# Substitutions in an antibody Fv against a DNA-binding protein

Our target is a DNA-binding protein: MDSVMQQFSDWLKGTIKETLNKLLEIERDDGYNELMNATETCKFLGVDYSTFQKYRYSDDFPKELPAKRWSKRAIKKWLENQI

Our starting antibody Fv: VH: EVQLVESGGGLVQPGGSLRLSCATSGFTFSDYEMSWVRQPPGKALEWLGFINDKALGYTTEYSASVKGRFSISRDNSQSILYLQMNTLRAEDSATYYCARESDESHSLDYWGQGTSVTVSS VL: DIVMTQSPSSLAVSAGEKVTMSCKSSQSLYALMRRGNGLAWYQQKPGQSPKLLIYWASNRESGVPDRFTGSGSGTDFTLTINGVQAEDLAVYYCKQYMYEPTFGGGTKLELK

Predicted starting complex, target first:
């Protein structure tokens, strides 16, 4: 009786933990490429084109990479510095 | 009163060049982002590009359709906006408008009357 | 490439009628940090340059009559004219500015 209840309890905890880990992995995937073009960057930042172009040419904004790309990691770091 | 007046349109051969001017008055020109927009006869409007204000060092961006052939510049001492058009094609035939972007709306709140460009052999 | 689709391409109404016209974008125009949609409506009367009517989807530009109402969000937008007047004869363009700006093909309003 006690052994069977313990096995069930352990199985239940393991199942909940695995479900939580899947949800955390989903929350980590924001659906954006690591290298973003202007359109993807506007969408990621949540700003319109005119605002993005003003950010893009400010002194502290991440530098444009070849083929007009911006690093998502660099953008995230820049956002943290604006808060 | 805010006024924008385009000039410099005309007839040009394919492969030719033309410079359009937009004389502005009634506002502090250097504080405003400015755009060029065109409209082929009987067709929809097409945004061509813009030039930033003084705070952003007057940087420019262009639509894919004209990038590399057109360049936007400004003379802030005379309050004149320019569009340099090179390697002109028949599909560049249109009325060309200059327009001012509002800081509040991020939209084109004042437009000139337009100047006509015809590219034909 | 953000495609803006306007419908109908033209319509004819009697003075005093209510008119709606549609503008649909190929992607959402919502700008989270602005809490608004990057969509504007322009009016172009015959032989004239365009005039700004509506910005951020629903805000009337100064001097625009209150019969003009912009609505919608995301990908679907509507311009409504409550009680059309003779001077409203024009082509109406939507323009998105969430991304590299693009205009719709226009809706031509005619009076019967």
């Amino acid at each position: 009786m006690d052994s069977v209840m313990q096995q069930f309890s352990d199985w239940l905890k393991g199942t909940i933990k695995e479900t939580l880990n899947k949800l955390l992995e989903i929350e980590r995937d924001d659906g954006y490429n690591e290298l973003m073009n202007a359109t993807e960057t506007c969408k990621f930042l949540g700003v319109d084109y005119s605002t993005f172009q003003k950010y893009r040419y400010s002194d502290d904004f991440p530098k444009e990479l070849p083929a007009k790309r911006w690093s998502k990691r660099a953008i995230k770091k820049w956002l943290e510095n604006q808060i | 009163e805010v006024q924008l007046v385009e000039s410099g349109g005309g007839l040009v051969q394919p492969g030719g060049s033309l410079r359009l001017s937009c004389a502005t008055s009634g506002f502090t020109f250097s504080d405003y982002e400015m755009s060029w927009v065109r409209q082929p006869p009987g067709k929809a409007l097409e945004w061509l590009g813009f030039i930033n204000d003084k705070a952003l060092g007057y940087t420019t961006e262009y639509s894919a359709s004209v990038k590399g052939r057109f360049s936007i510049s400004r003379d802030n001492s005379q309050s004149i906006l320019y569009l340099q058009m090179n390697t002109l094609r028949a599909e560049d035939s249109a009325t060309y408008y200059c327009a001012r972007e509002s800081d509040e709306s991020h939209s084109l709140d004042y437009w000139g009357q337009g100047t006509s460009v015809t590219v034909s052999s | 490439d953000i495609v803006m689709t306007q419908s109908p391409s033209s319509l004819a109404v009697s003075a005093g009628e209510k008119v709606t016209m549609s503008c649909k974008s190929s992607q959402s125009l919502y700008a989270l940090m602005r809490r608004g949609n990057g969509l504007a409506w322009y009016q172009q009367k015959p032989g004239q340059s365009p005039k700004l009517l509506i910005y951020w989807a629903s805000n009337r530009e100064s001097g625009v009559p209150d019969r003009f109402t912009g609505s919608g969000s995301g990908t679907d937008f509507t311009l409504t004219i409550n009680g059309v007047q003779a001077e409203d004869l024009a082509v109406y363009y939507c323009k998105q500015y969430m991304y590299e700006p693009t205009f719709g093909g226009g809706t031509k309003l005619e009076l019967k």

The site spans target residues 39 to 57, two helical stretches joined by the G46–V47–D48 loop, with K68 nearby. The light chain mainly covers the first helix and the loop, and the heavy chain the second helix. Antibody residues are labelled heavy or light and numbered sequentially along each chain. Every structure and binding effect here is computed, not measured.

## Heavy E33L and light M98G

We begin with heavy E33L and light M98G, which leave predicted binding essentially unchanged. Heavy E33 gives up a hydrogen bond to target S50 and a salt bridge to K54. Light G98 no longer rests against target V47 and D48, but keeps the backbone bond to Y49. A new salt bridge from light R34 to target D48 may compensate. The starting design remains the current lead.

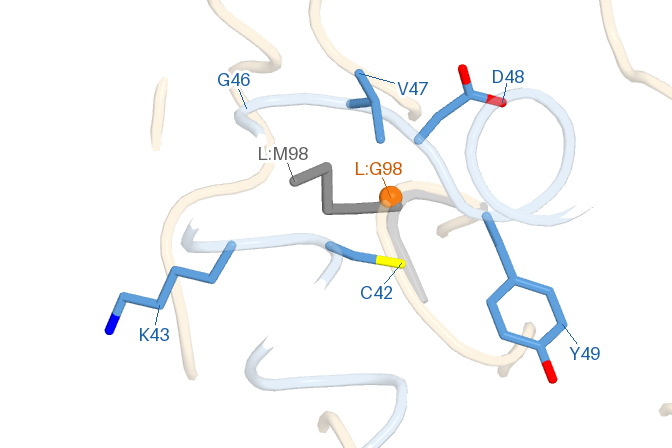
Light M98G near target V47, D48 and Y49, with the old side chain gray, the new one orange and target residues blue. Throughout, dashed lines are the polar contacts of just the one model drawn; the text counts only contacts that most of the models share.

## Heavy T59N

Heavy T59N, in CDR-H2, is predicted to be beneficial. Threonine and asparagine both lie against target Y57, while heavy E61 stops packing against target Q53, so the contacts do not explain the gain. This candidate becomes the current lead.

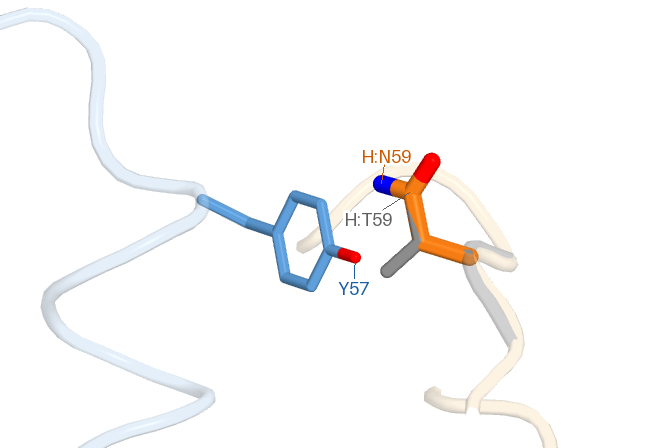
Heavy T59N beside target Y57, with the old binder laid onto the new pose.

## Heavy N52G/E101Y

The calculation strongly disfavors heavy N52G/E101Y and cannot place the antibody reliably. In the current lead, heavy N52 only grazes target Y57, while heavy E101 hydrogen-bonds to target S50. Glycine may loosen CDR-H2, or tyrosine may crowd the serine; we cannot separate the two. Neither is kept.

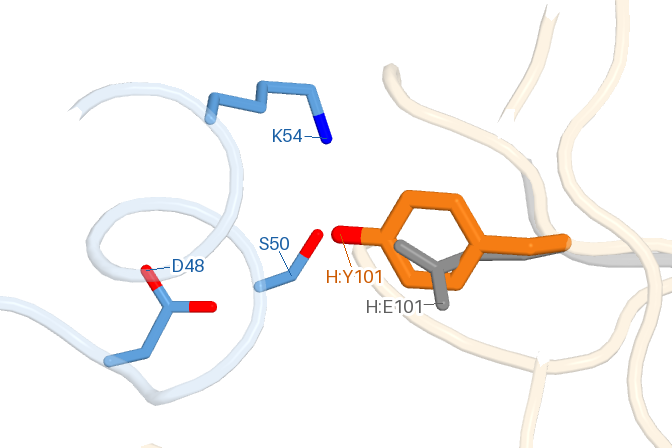
Heavy E101Y near target D48, S50 and K54, with the variant laid onto the earlier pose.

## Light Y99N

With light Y99N, predicted binding is sharply reduced, and no dependable binding arrangement emerges. This CDR-L3 tyrosine lies across target T39, C42 and K43. A small, polar asparagine probably cannot cover that helical surface as a ring does. We keep tyrosine.

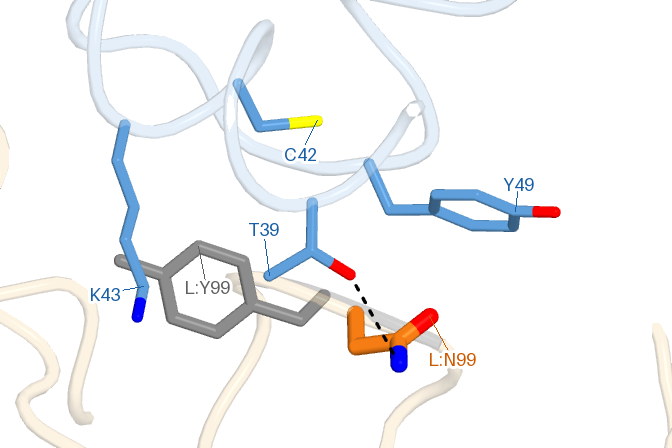
Light Y99N near target T39, C42 and K43.

## Heavy H106S

Heavy H106S is predicted to be very harmful, leaving the complex's geometry uncertain. In CDR-H3, the histidine hydrogen-bonds to target D48 and sits against S50. Serine can also hydrogen-bond, but may be too short to do both jobs, and we set it aside.

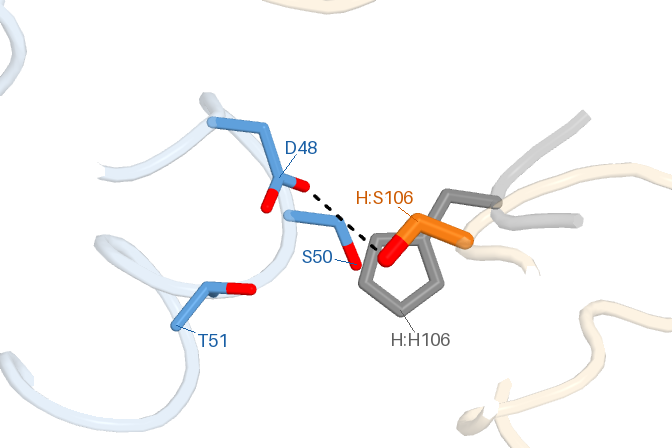
Heavy H106S near target D48, S50 and T51.

## Heavy H106Q

Heavy H106Q is strongly disfavored by the calculation too, again without a trustworthy placement. Glutamine has more reach than serine, so length and polarity alone seem insufficient. The flat, rigid imidazole may be what fits between target D48 and S50. Histidine stays.

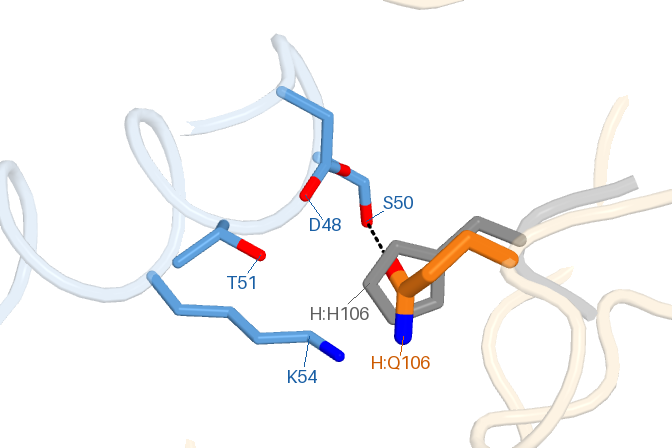
Heavy H106Q near target D48, S50, T51 and K54.

## Heavy E101N/H106G and light M98D

Combining heavy E101N/H106G with light M98D greatly reduces predicted binding, and the model cannot settle on a complex. The candidate alters the heavy-chain hydrogen-bond partners of target D48 and S50. It also replaces a methionine lying along target G46 to D48 with an acid that D48 could repel. Losing histidine might suffice, but no substitution is isolated here, and none carries forward.

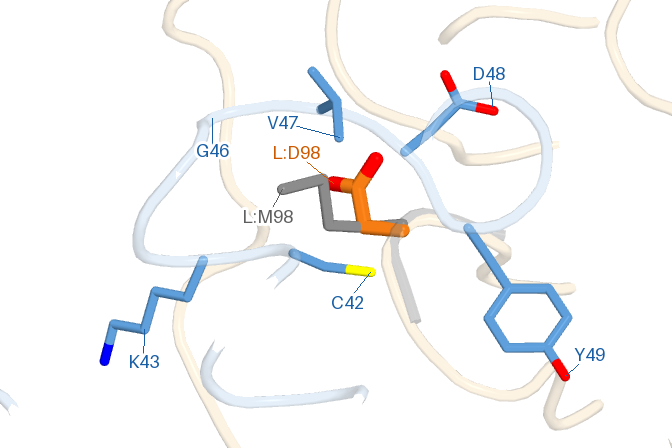
Light M98D near target G46, V47, D48 and Y49, with the variant laid onto the earlier pose.

## Light L32R/Y99F

Light L32R/Y99F improves predicted binding. In CDR-L1, arginine gives up leucine's contact with target K22, keeps the backbone bond to G46, packs against that glycine, and hydrogen-bonds to the backbone of K43 and F44. Carbonyls exposed at a helix end are natural partners for arginine.

Light F99 covers target T39, C42 and K43 as tyrosine did, suggesting the hydroxyl is dispensable. Light Q27 also gains a hydrogen bond to target K43. Credit belongs to the pair, which joins the current lead.

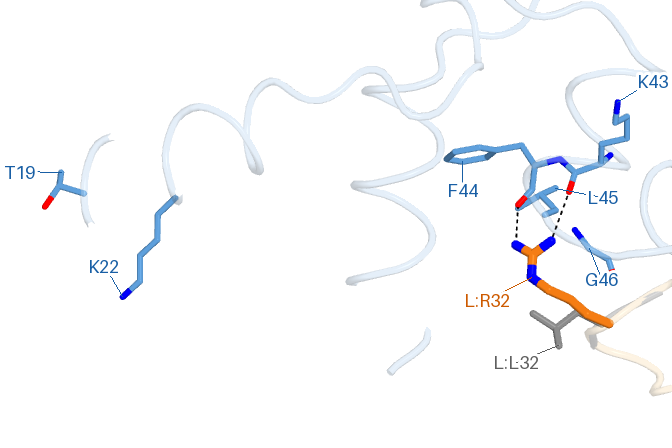
Light L32R near target K22, K43, F44 and G46.

## Heavy E33L/N52F/E101Q

The calculation favors heavy E33L/N52F/E101Q. Heavy E33 by now only brushes target S50 and K54, so leucine, which makes no lasting contact, sacrifices little. Heavy F52 spreads across target Q53, K54 and Y57, where asparagine just skimmed Y57. Heavy Q101 preserves the hydrogen bond to target S50 without a charge, perhaps useful near the acidic D48.

Nearby, heavy H106 trades packing against target S50 for a hydrogen bond, heavy F50 reaches that serine, and heavy E61 regains target Q53. We cannot apportion the gain, and all three substitutions enter the current lead.

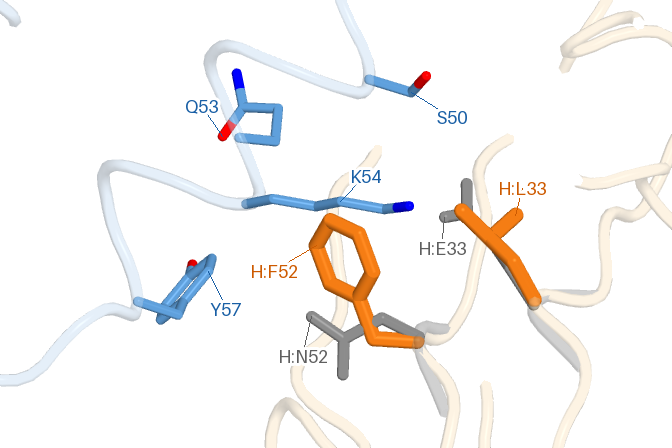
Heavy N52F and E33L near target S50, Q53, K54 and Y57, with the old binder laid onto the new pose.

## Heavy L56K

Heavy L56K is predicted to be neutral. Lysine lies against target K54 as leucine did, plausibly using its hydrocarbon stem while the charges stay apart. Heavy F52 loses contact with target Y57 at no evident cost. The current lead keeps leucine.

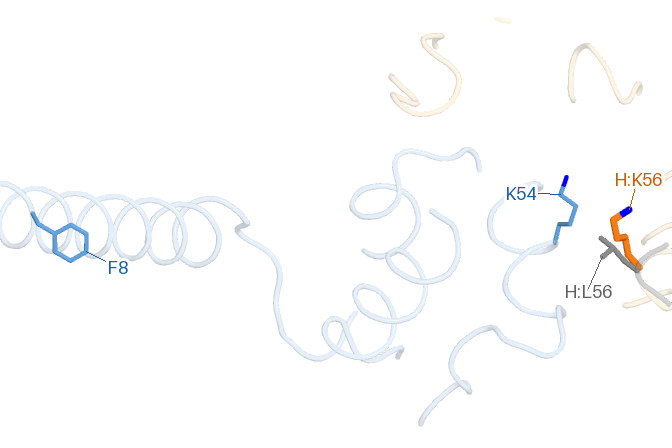
Heavy L56K near target F8 and K54.

## Heavy F52Q

Predicted binding is about the same with heavy F52Q. Glutamine makes only glancing contact with target Q53, K54 and Y57, and the hydrogen bonds from heavy H106 to target S50 and light Q27 to target K43 disappear. The ring's broad contact therefore seems to contribute less than we might expect. With no gain, phenylalanine stays.

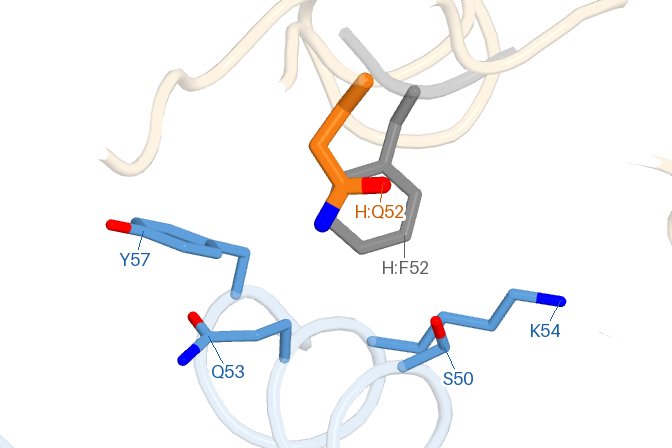
Heavy F52Q near target S50, Q53, K54 and Y57.

## Light M33F/M98R

Light M33F/M98R is predicted to be strongly deleterious. Light F33 holds on to target G46 and V47 and extends to T15, E18 and T19, while light R35 gains a salt bridge to target E18. But light R98 loses methionine's packing against target V47 and D48, keeping only the backbone bond to Y49.

Heavy W47 also leaves target Y49, and heavy F50 leaves target S50. Peripheral gains apparently fail to offset disruption at the centre, and we drop the pair.

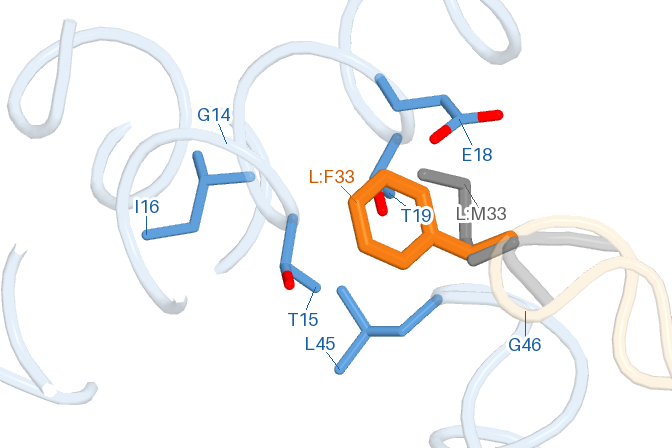
Light M33F near target T15, E18, T19 and G46.

## Heavy F52Q/Q101L and light W56R

Heavy F52Q/Q101L with light W56R reduces predicted binding. Heavy L101 cannot supply the side-chain hydrogen bond to target S50. In CDR-L2, tryptophan rested against target D48, but light R56 finds no stable partner despite its complementary charge. New salt bridges, from heavy E61 to target K68 and heavy D103 to target K54, do not rescue the candidate.

Since heavy F52Q alone is neutral, suspicion falls on the other substitutions or the combination. The current lead stands.

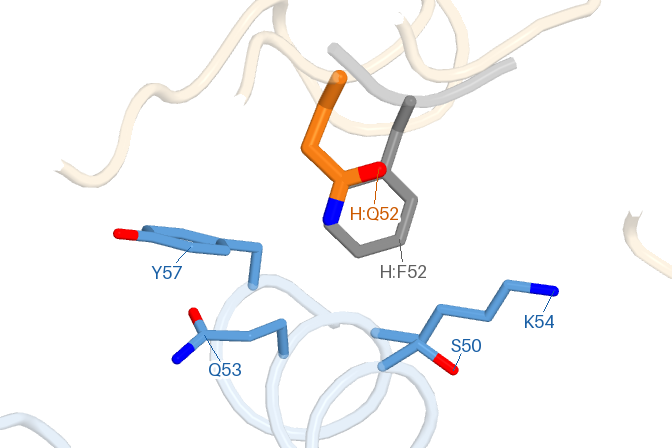
Heavy F52Q, one of this candidate's substitutions, near target Q53, K54 and Y57.

## Light M33F

On its own, light M33F is predicted to be harmful. The backbone bond to target G46 and the packing against G46 and V47 persist, so the contacts offer no explanation; flexible methionine may simply fit better. The penalty is smaller than with light M33F/M98R, suggesting that arginine adds to the damage there. Methionine is retained.

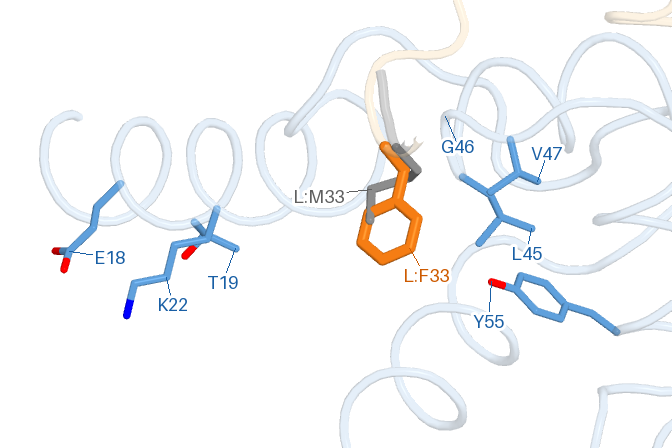
Light M33F near target L45, G46 and V47.

## Light A31T/F99L

For light A31T/F99L, predicted binding is greatly reduced. Light T31 exchanges alanine's contact with target V47 for a hydrogen bond to the G46 backbone, and light Y97 gains contact with target D48. Light L99 still touches target T39 and C42 but misses K43. That fits a need for a ring here, although threonine could also be responsible. Neither is adopted.

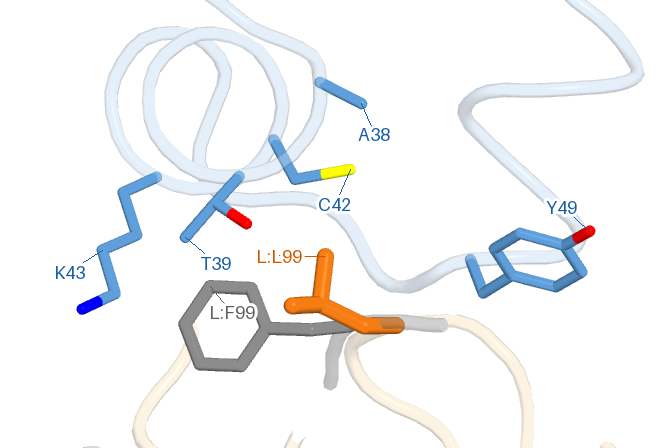
Light F99L near target T39, C42 and K43.

## What this target wants

The best design overall carries heavy E33L/N52F/T59N/E101Q and light L32R/Y99F: VH: EVQLVESGGGLVQPGGSLRLSCATSGFTFSDYLMSWVRQPPGKALEWLGFIFDKALGYNTEYSASVKGRFSISRDNSQSILYLQMNTLRAEDSATYYCARQSDESHSLDYWGQGTSVTVSS VL: DIVMTQSPSSLAVSAGEKVTMSCKSSQSLYARMRRGNGLAWYQQKPGQSPKLLIYWASNRESGVPDRFTGSGSGTDFTLTINGVQAEDLAVYYCKQYMFEPTFGGGTKLELK

Its predicted binding is greatly improved over the start, with moderate confidence in the modelled interface.

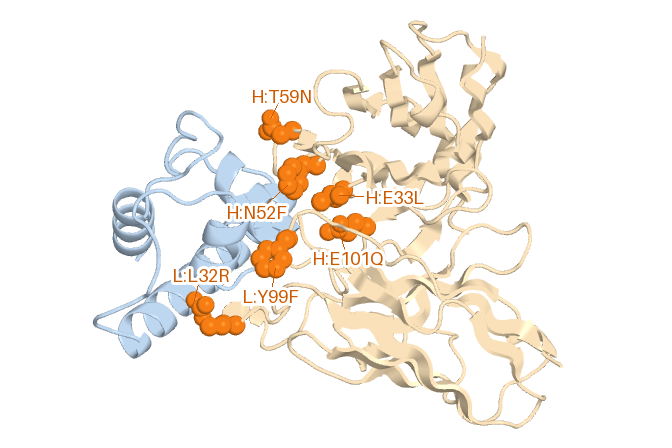
The final complex, with the target pale blue, the binder pale orange and side chains that differ from the start as orange spheres.

The predictions most clearly favor histidine at heavy 106, against target D48 and S50, and an aromatic ring at light 99, over target T39, C42 and K43. They favor asparagine over threonine at heavy 59 and methionine over phenylalanine at light 33. Arginine at light 32, bonding to the helix end, and glutamine at heavy 101, bonding to target S50, belong to favored combinations but are not tested alone.

The modelled interface also rests on backbone bonds from light 32 and 33 to target G46 and from light 97 and 98 to target Y49, whose ring is flanked by heavy W47 and F50. Heavy 33, 52 and 56 appear more forgiving.

The calculations argue against replacing heavy H106 or removing the ring at light 99. On the weaker evidence of combined substitutions, they also discourage charge at light 98, arginine at light 56, threonine at light 31, and leucine or tyrosine at heavy 101. Overall, they favor preserving the fit around the target's loop and adjoining helices over adding salt bridges at the rim.